Engineer: The target is an ArsR-family transcriptional regulator from Sebaldella, possibly a single domain of it.

Target sequence: MISKILKCIAQEDVLRILNLINCKKTISEDELNEVLNMPSFEIHKHIKELINLEVIIDREIDRKEVYFFNSAFVKKFKFFEVLMNELENENLYVLDMRNLRK

Starting minibinder: SNEENEEEEERYEEIIDIALEEMLKYLAYKRKERERRAEEGGGEEEEEEERSKTLKEAIRLMRVFAELVDLLMN

Backbone model:
Amino acid sequence: MISKILKCIAQEDVLRILNLINCKKTISEDELNEVLNMPSFEIHKHIKELINLEVIIDREIDRKEVYFFNSAFVKKFKFFEVLMNELENENLYVLDMRNLRK
Amino acid sequence: SNEENEEEEERYEEIIDIALEEMLKYLAYKRKERERRAEEGGGEEEEEEERSKTLKEAIRLMRVFAELVDLLMN
Repeated sequence: MISKILKCIAQEDVLRILNLINCKKTISEDELNEVLNMPSFEIHKHIKELINLEVIIDREIDRKEVYFFNSAFVKKFKFFEVLMNELENENLYVLDMRNLRK
Repeated sequence: SNEENEEEEERYEEIIDIALEEMLKYLAYKRKERERRAEEGGGEEEEEEERSKTLKEAIRLMRVFAELVDLLMN
């Protein structure tokens, strides 16, 4: 299980998605499409994989799907918080964050 | 037994989690050192490139651990 999780999150595109979730706490697929310069089918693919690995949870709120971190995953794997903090501190996707502010 | 296998797998996950946490903290420390040196050199563009290196290092680290787990558990 951990090997599949690491292979999934060790992708720059996935880390960009995770960073946005970390910043917004809950985020919709529409917001991801607006911010990320990435084909929406790739975003959808990564989201499905993250859900299947139980890294994130999807819920429907106001007829929109939103995503957030699975608290059980975050409690179990302490490395993940360190990783998310490093992504936020690096501010590596300054353009992504500017788009999210719009 | 299934119980013994599940306990062994959980132990590996704990060990990997601890190791990743510590190595990611080390990468964060190295990033801070590079940023400090860049500020002394006054290169803002170099600072952004150094931040990008830490992300790539974190990705490489996680991939190495994934392969290691595959070798040890499979």

Analyst: All structures and effects discussed here are a model's predictions, plausible but not verified by measurement.

Engineer: The first candidate carries Ile16→Lys, Asp17→Ser, Arg31→His and Leu55→Gln. On the target, Ile16 grazes Ile2 and Leu6, Asp17 hydrogen-bonds to the backbone of Lys78 and Phe79, Arg31 forms a salt bridge with Glu86, and Leu55 meets Tyr93. What happens?

Analyst: It is expected to be a much weaker binder, and no reliable complex emerges. Placing lysine beside hydrophobic target residues while shortening Asp17 may be costly, but the mutations cannot be separated.

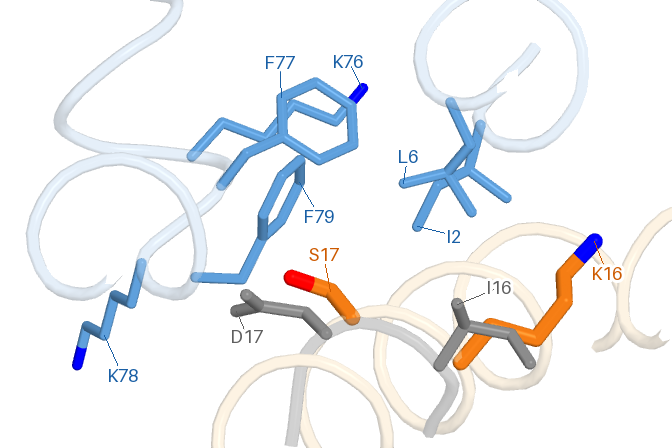
Asp17→Ser and Ile16→Lys near the target's Ile2, Leu6 and Lys76 to Phe79, with old side chains gray, new ones orange and target residues blue. Each close-up shows one of several predicted models, with close polar atoms joined by dashes; the description keeps to bonds found in a majority of the models.

Engineer: What about Glu21→Phe, Lys25→Tyr, Leu55→Val and Met62→Trp? The first three touch the target's Phe79, Val82 and Tyr93 respectively, while Met62 sits among its Leu6, Ile9, Ala10 and Leu83.

Analyst: The predicted effect is strongly negative. Trp62 adds the target's Phe79 to its neighbors, but binder Ile59 loses Ala10 and Leu15, and binder Arg63 loses its hydrogen bond to the Ala10 backbone. The bulky ring may displace the second helix, though it is not tested alone.

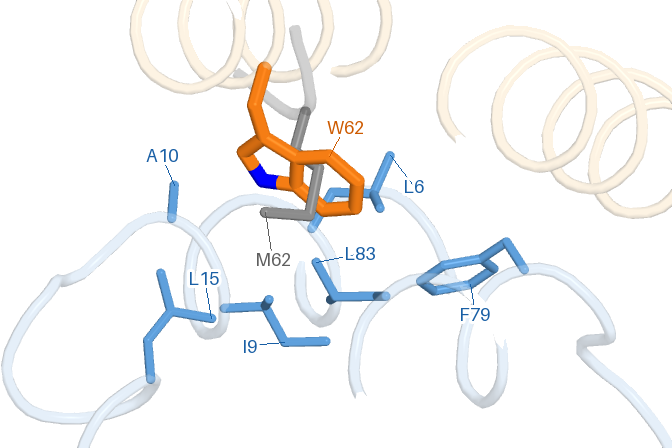
Met62→Trp among the target's Leu6, Ile9, Ala10, Leu15, Phe79 and Leu83.

Engineer: And Lys25→Met alone, where the first helix rests against the target's Val82?

Analyst: Predicted binding is essentially unchanged, so the starting design remains the parent sequence. Methionine also touches Val82, suggesting that lysine's carbon chain matters more here than its charge.

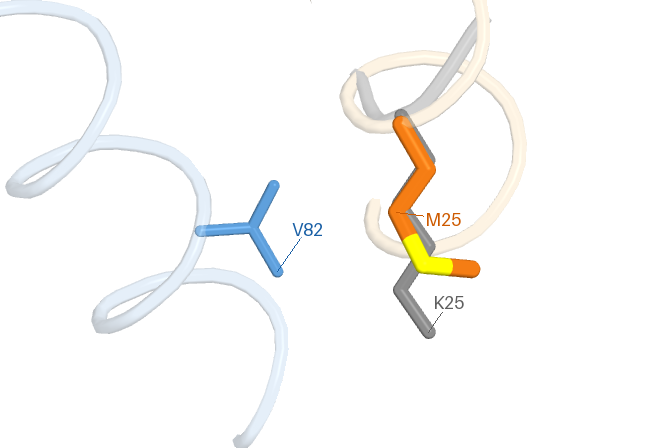
Lys25→Met beside the target's Val82.

Engineer: Next come Glu9→Tyr, Asp17→Glu, Leu55→Gly and Ile59→Glu. Glu9 brushes the target's Met1, Asp17 and Leu55 have their original contacts, and Ile59 lies against its Ala10, Glu12 and Leu15.

Analyst: These are predicted to destabilize the complex severely, leaving no dependable binding arrangement. Glu59 would put a negative charge beside the target's Glu12, and glycine tends to loosen helices. Either could contribute.

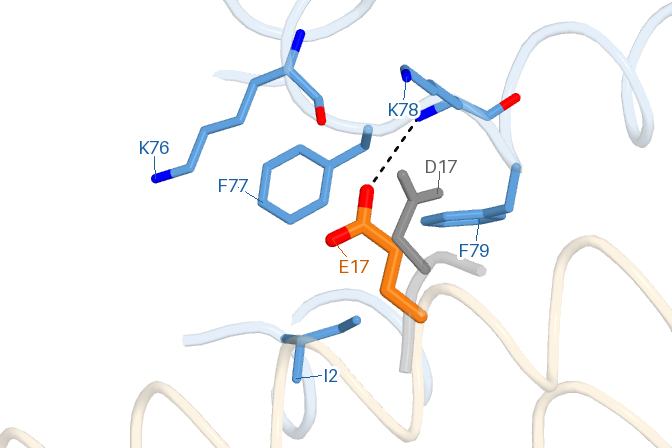
Asp17→Glu near the target's Ile2 and Lys76 to Phe79.

Engineer: What does Phe65→Gly do? That second-helix residue only skims the target's Leu6.

Analyst: The candidate is expected to be a weaker binder. The faint Leu6 contact persists, but on the other helix, Glu13 loses the target's Ile2 and Phe77, and Asp17 also loses Phe77. Phe65 may support the binder's own fold, positioning the residues that do make contact.

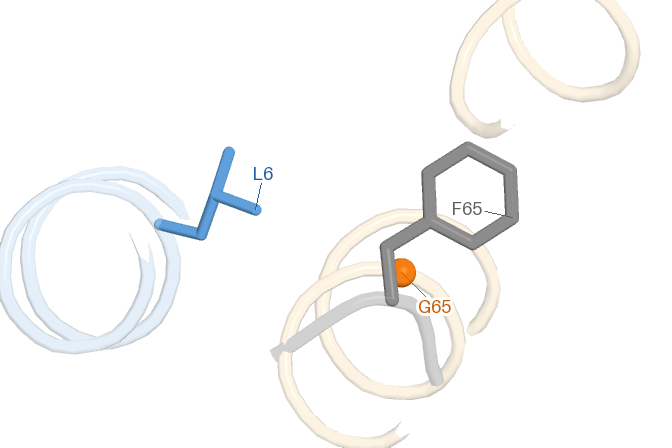
Phe65→Gly beside the target's Leu6.

Engineer: Consider Glu13→Met, Asp17→Met, Arg31→His and Thr54→His. Glu13 and Arg31 form salt bridges with the target's Lys76 and Glu86, Asp17 holds its Lys78–Phe79 backbone, and Thr54 is at the fringe of its Glu86 and Glu90.

Analyst: The predicted effect is neutral, and the parent sequence stays. Those salt bridges and backbone bonds go, but Met17 lies against the target's Ile2, Phe77 and Phe79, while His31 and His54 hydrogen-bond to its Glu90 and Glu86. The gains plausibly offset the losses.

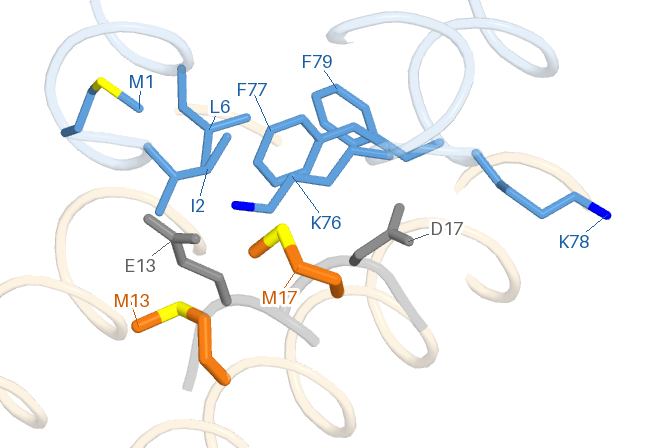
Asp17→Met and Glu13→Met near the target's Met1, Ile2, Leu6 and Lys76 to Phe79.

Engineer: How does Val69→Phe fare? The valine, late in the second helix, touches the target's Ile2 and Ser3.

Analyst: It is predicted to stabilize the complex, and this candidate becomes the parent sequence. Phe69 keeps both neighbors. Binder Glu13 gives up Phe77 but gains a hydrogen bond to the target's Ile2 backbone, while binder Ile16 and Ala66 settle against Ile2 and Leu6. The larger ring probably fills space around the start of the target's first helix.

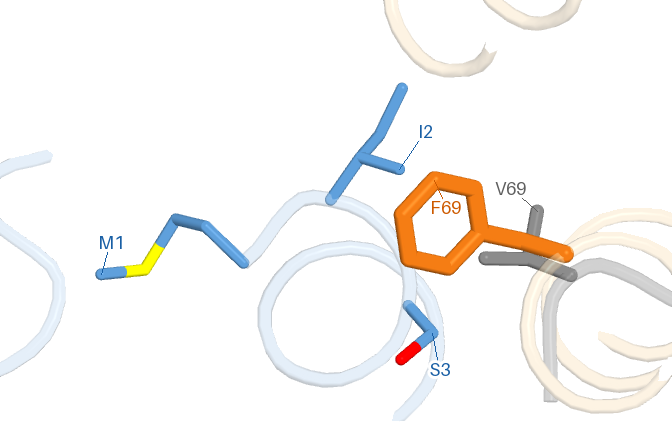
Val69→Phe beside the target's Met1, Ile2 and Ser3.

Engineer: Now take Leu24→Val, Glu48→Arg, Arg63→Lys and Phe65→Val. On the target, Leu24 touches Phe79, Val82 and Leu83, Glu48 meets Asn91, Arg63 bonds to the Ala10 backbone, and Phe65 skims Leu6.

Analyst: The predicted effect is negative. Val24 no longer reaches the target's Phe79, Lys63 touches Ala10 without the hydrogen bond, and Arg48 finds no lasting partner. Shorter hydrophobic side chains and the missing bond may share the cost.

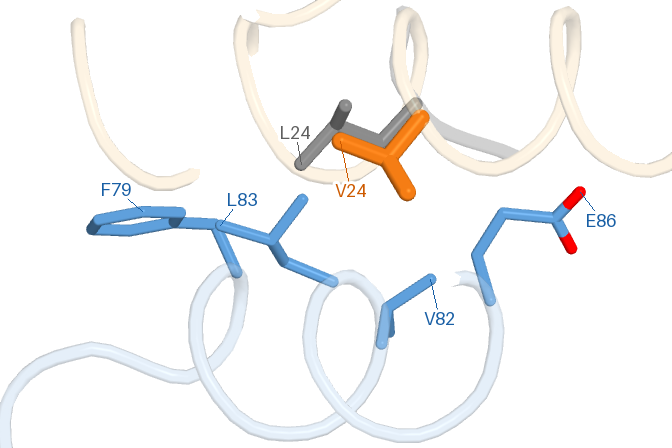
Leu24→Val near the target's Phe79, Val82, Leu83 and Glu86.

Engineer: What of Glu21→Ala, Leu55→Phe, Phe69→Arg and Asp70→Ser? Glu21 now touches the target's Lys78 and Phe79, and Leu55 its Glu12, Glu90 and Tyr93. Phe69 covers its Ile2 and Ser3, while Asp70 hydrogen-bonds to Ser3 and pairs with Lys7.

Analyst: Expect a weaker binder. Phe55 reaches the target's Leu15 and Leu87, but Arg69 and Ser70 both disengage. Releasing that end of the second helix likely outweighs the added contacts.

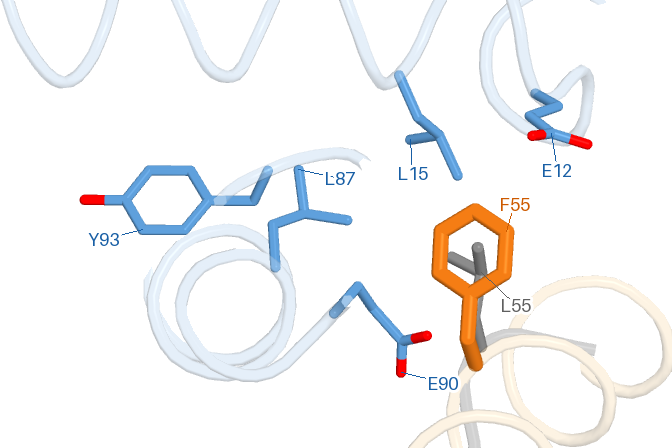
Leu55→Phe among the target's Glu12, Leu15, Leu87, Glu90 and Tyr93.

Engineer: And Lys32→Arg, at a first-helix position with no persistent contact with the target?

Analyst: The model predicts no appreciable change. Arginine finds no partner either, as is reasonable for a like-charged swap outside the interface.

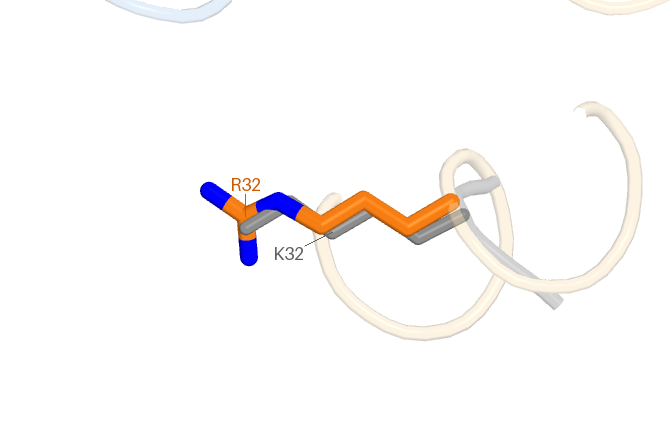
Lys32→Arg, with no target residue close enough to draw.

Engineer: Another candidate combines Asp17→Gln, Leu20→Phe, Glu21→Gln and Ala66→Gln. Asp17 and Glu21 lie by the target's Lys78 and Phe79, Leu20 meets its Leu6 and Phe79, and Ala66 sits against its Ser3, Leu6 and Lys7.

Analyst: It is expected to be a far weaker binder. Phe20 and Gln66 keep the same neighbors, but Gln17 lacks the backbone bonds, binder Glu13 loses its salt bridge to the target's Lys76, and binder Leu24 loses Phe79. Extra bulk at positions 20 and 66 may wedge the surfaces apart.

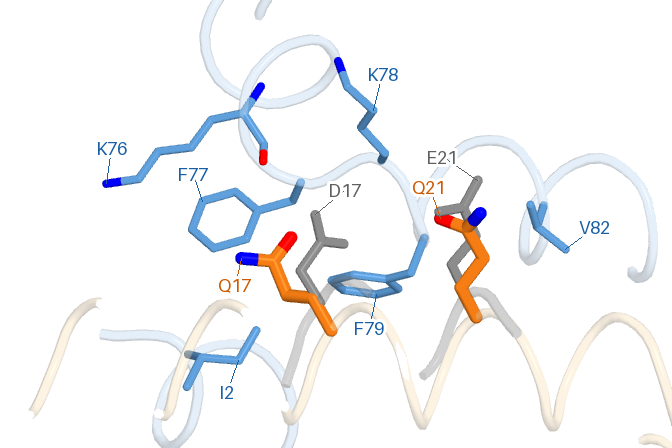
Asp17→Gln and Glu21→Gln near the target's Ile2, Lys76 to Phe79 and Val82.

Engineer: What about Leu55→Lys alone, where leucine faces the target's Glu12, Glu90 and Tyr93?

Analyst: The predicted effect is negligible, so it is not carried forward. Lysine forms salt bridges with both glutamates but leaves Tyr93. Exposed charge pairs often gain little, because they must compete with water.

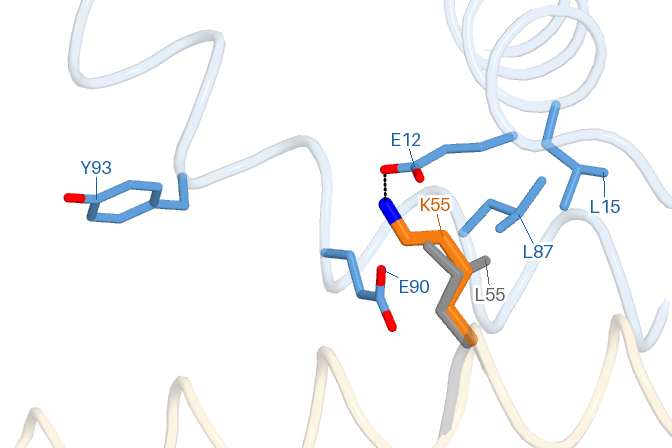
Leu55→Lys near the target's Glu12, Leu15, Leu87, Glu90 and Tyr93.

Engineer: And Glu21→Thr alone, next to the target's Lys78 and Phe79?

Analyst: Predicted binding stays about level, and the parent sequence is kept. Threonine hydrogen-bonds to the target's Phe79 backbone but loses Lys78, apparently an even trade.

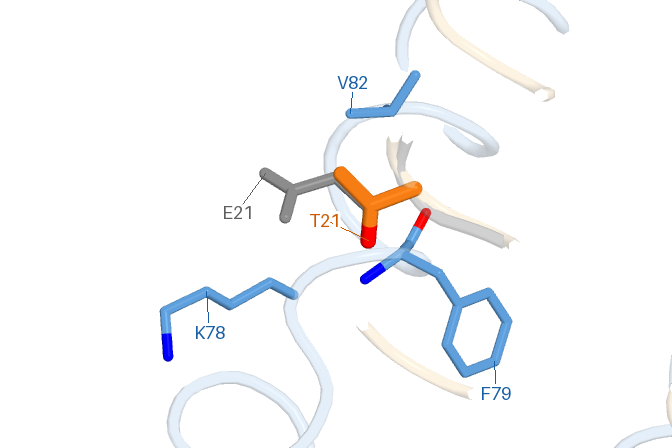
Glu21→Thr beside the target's Lys78, Phe79 and Val82.

Engineer: Suppose we take Glu9→Trp, Ile16→Leu, Asp17→Phe and Arg51→Asn. Ile16 touches the target's Ile2, and the others hydrogen-bond to it: Glu9 to the Met1 backbone, Asp17 to the Lys78–Phe79 backbone, and Arg51 to Asn91.

Analyst: Together they are predicted to destabilize the complex. Those hydrogen bonds vanish, Trp9 and Leu16 fall out of contact, and binder Glu13 loses the target's Ile2 and Lys76. Phe17 meets Ile2, Phe77 and Phe79, as methionine does there, but seemingly cannot make up for the wider losses.

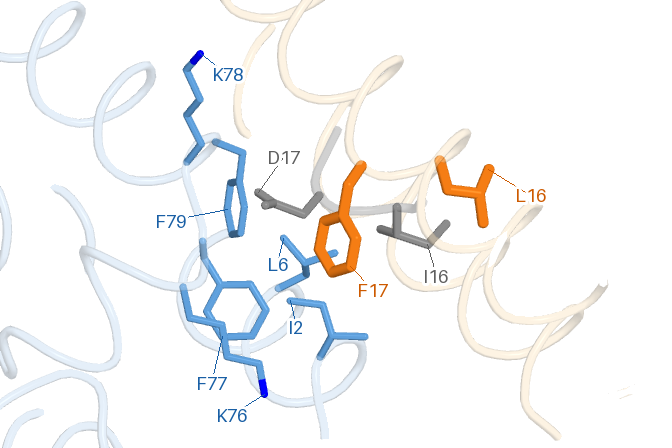
Asp17→Phe and Ile16→Leu near the target's Ile2, Leu6 and Lys76 to Phe79.

Engineer: How about Glu21→Lys, Glu48→Asp, Met62→Ala and Glu67→Pro? On the target, Glu21 touches Lys78 and Phe79, Glu48 meets Asn91, Met62 fills the patch around Leu6 and Ile9, and Glu67 just brushes Lys7.

Analyst: The predicted effect is heavily negative, and the model cannot place the binder with confidence. Alanine would leave a hydrophobic gap, proline could break the second helix, and Lys21 might repel the target's Lys78. Their shares are unknown.

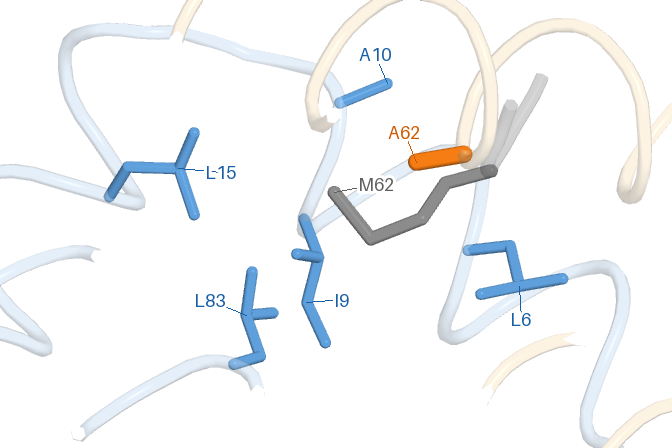
Met62→Ala among the target's Leu6, Ile9, Ala10, Leu15 and Leu83.

Engineer: Now Glu21→Thr and Leu55→Lys come with Arg31→Lys and Glu67→Asn. The first two start from the contacts just described, Arg31 pairs with the target's Glu86 and touches Asn89, and Glu67 brushes its Lys7.

Analyst: This is expected to be a stronger binder, and all four mutations enter the parent sequence. Thr21 bonds to the target's Phe79 backbone, but Lys31, Lys55 and Asn67 make only glancing contacts, without salt bridges. Binder Leu24 exchanges the target's Leu83 for Leu87, which binder Ala28 also reaches. That repacking may help, but the contacts don't clearly explain the gain, and Thr21 and Lys55 are each neutral alone.

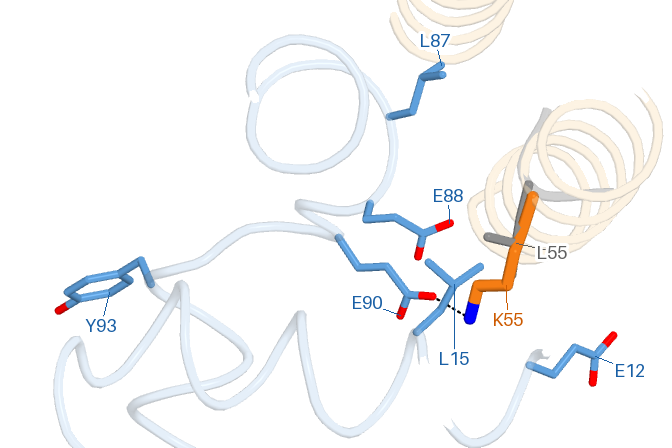
Leu55→Lys near the target's Glu12, Leu15, Leu87, Glu88, Glu90 and Tyr93.

Engineer: What happens with Leu24→Tyr, Lys25→Ile, Arg63→Glu and Ala66→Met? On the target, Leu24 touches Phe79, Val82 and Leu87, Lys25 meets Val82, Arg63 bonds to the Ala10 backbone, and Ala66 sits against Ser3, Leu6 and Lys7.

Analyst: The complex is predicted to be greatly destabilized, with no trustworthy arrangement. Tyrosine and methionine may overcrowd snug sites, and glutamate cannot donate arginine's hydrogen bond. No single cause is isolated.

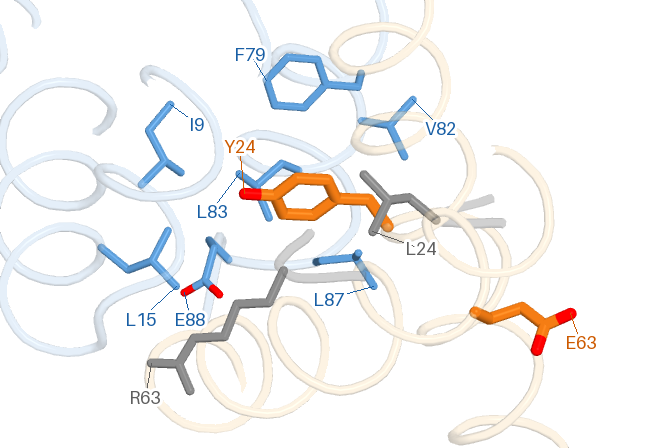
Leu24→Tyr and Arg63→Glu, laid onto the earlier design's pose, near the target's Ile9, Leu15, Phe79, Val82, Leu83, Leu87 and Glu88.

Engineer: And Met62→Leu alone, amid the target's Leu6, Ile9, Ala10 and Leu83?

Analyst: It is expected to bind about as well, so methionine stays. Leucine trades the target's Leu6 for Phe79 and keeps the rest. A medium-sized hydrophobic side chain seems to suffice, whereas tryptophan and alanine both appear in candidates predicted to be much weaker.

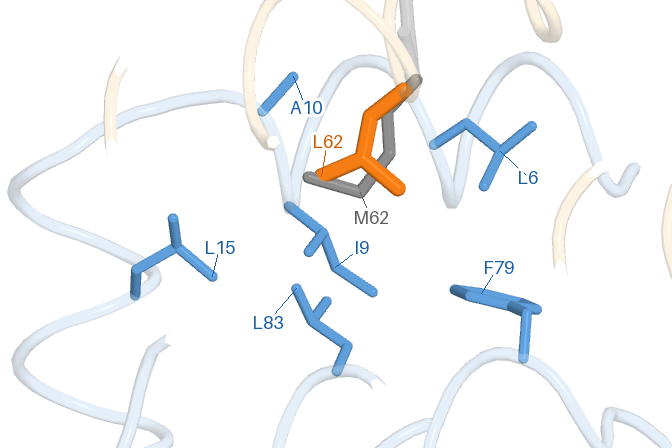
Met62→Leu among the target's Leu6, Ile9, Ala10, Leu15, Phe79 and Leu83.

Engineer: Which design comes out best overall?

Analyst: The one carrying Val69→Phe plus Glu21→Thr, Arg31→Lys, Leu55→Lys and Glu67→Asn. Its interface is modelled with confidence, and it is expected to be a stronger binder than the starting design.

Final sequence: SNEENEEEEERYEEIIDIALTEMLKYLAYKKKERERRAEEGGGEEEEEEERSKTKKEAIRLMRVFANLFDLLMN

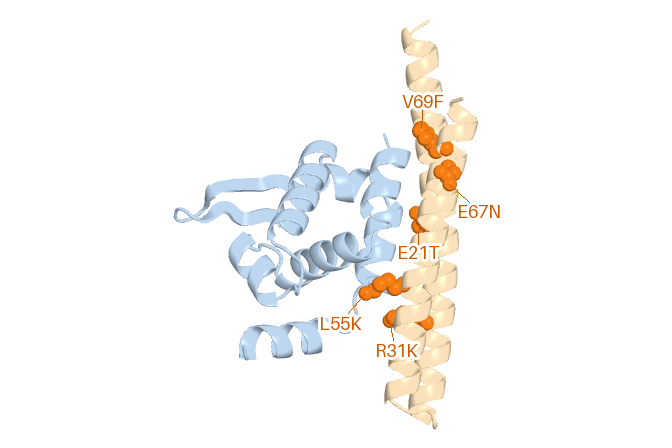
The final complex, with the target pale blue, the binder pale orange and side chains that differ from the start as orange spheres.

Engineer: So what does this target want from a binder?

Analyst: The predictions favor well-fitted hydrophobic side chains on both binder helices. Leu20 and Leu24 cover the target's Leu6, Phe79, Val82 and Leu87, while Ile59 and methionine or leucine at 62 cover the area around its Ile9, Ala10 and Leu15. Ala66 appears best kept small. Phenylalanine at 69, against the target's Ile2 and Ser3, is the only mutation predicted to help by itself.

Polar binder residues border this core: Glu13 pairs with the target's Lys76, Asp70 with its Ser3 and Lys7, and Asp17, Thr21 and Arg63 hydrogen-bond to its backbone. Some can be exchanged when other contacts compensate, while binder positions 21, 25, 32 and 55 tolerate the single swaps tried.

The predictions argue against glycine in place of Phe65. More tentatively, since the evidence comes from combined mutations, they disfavor extra bulk at binder positions 20, 24, 62 and 66, shrinking 24 or 62, charge at 16, 59 or 69, and proline within the second helix.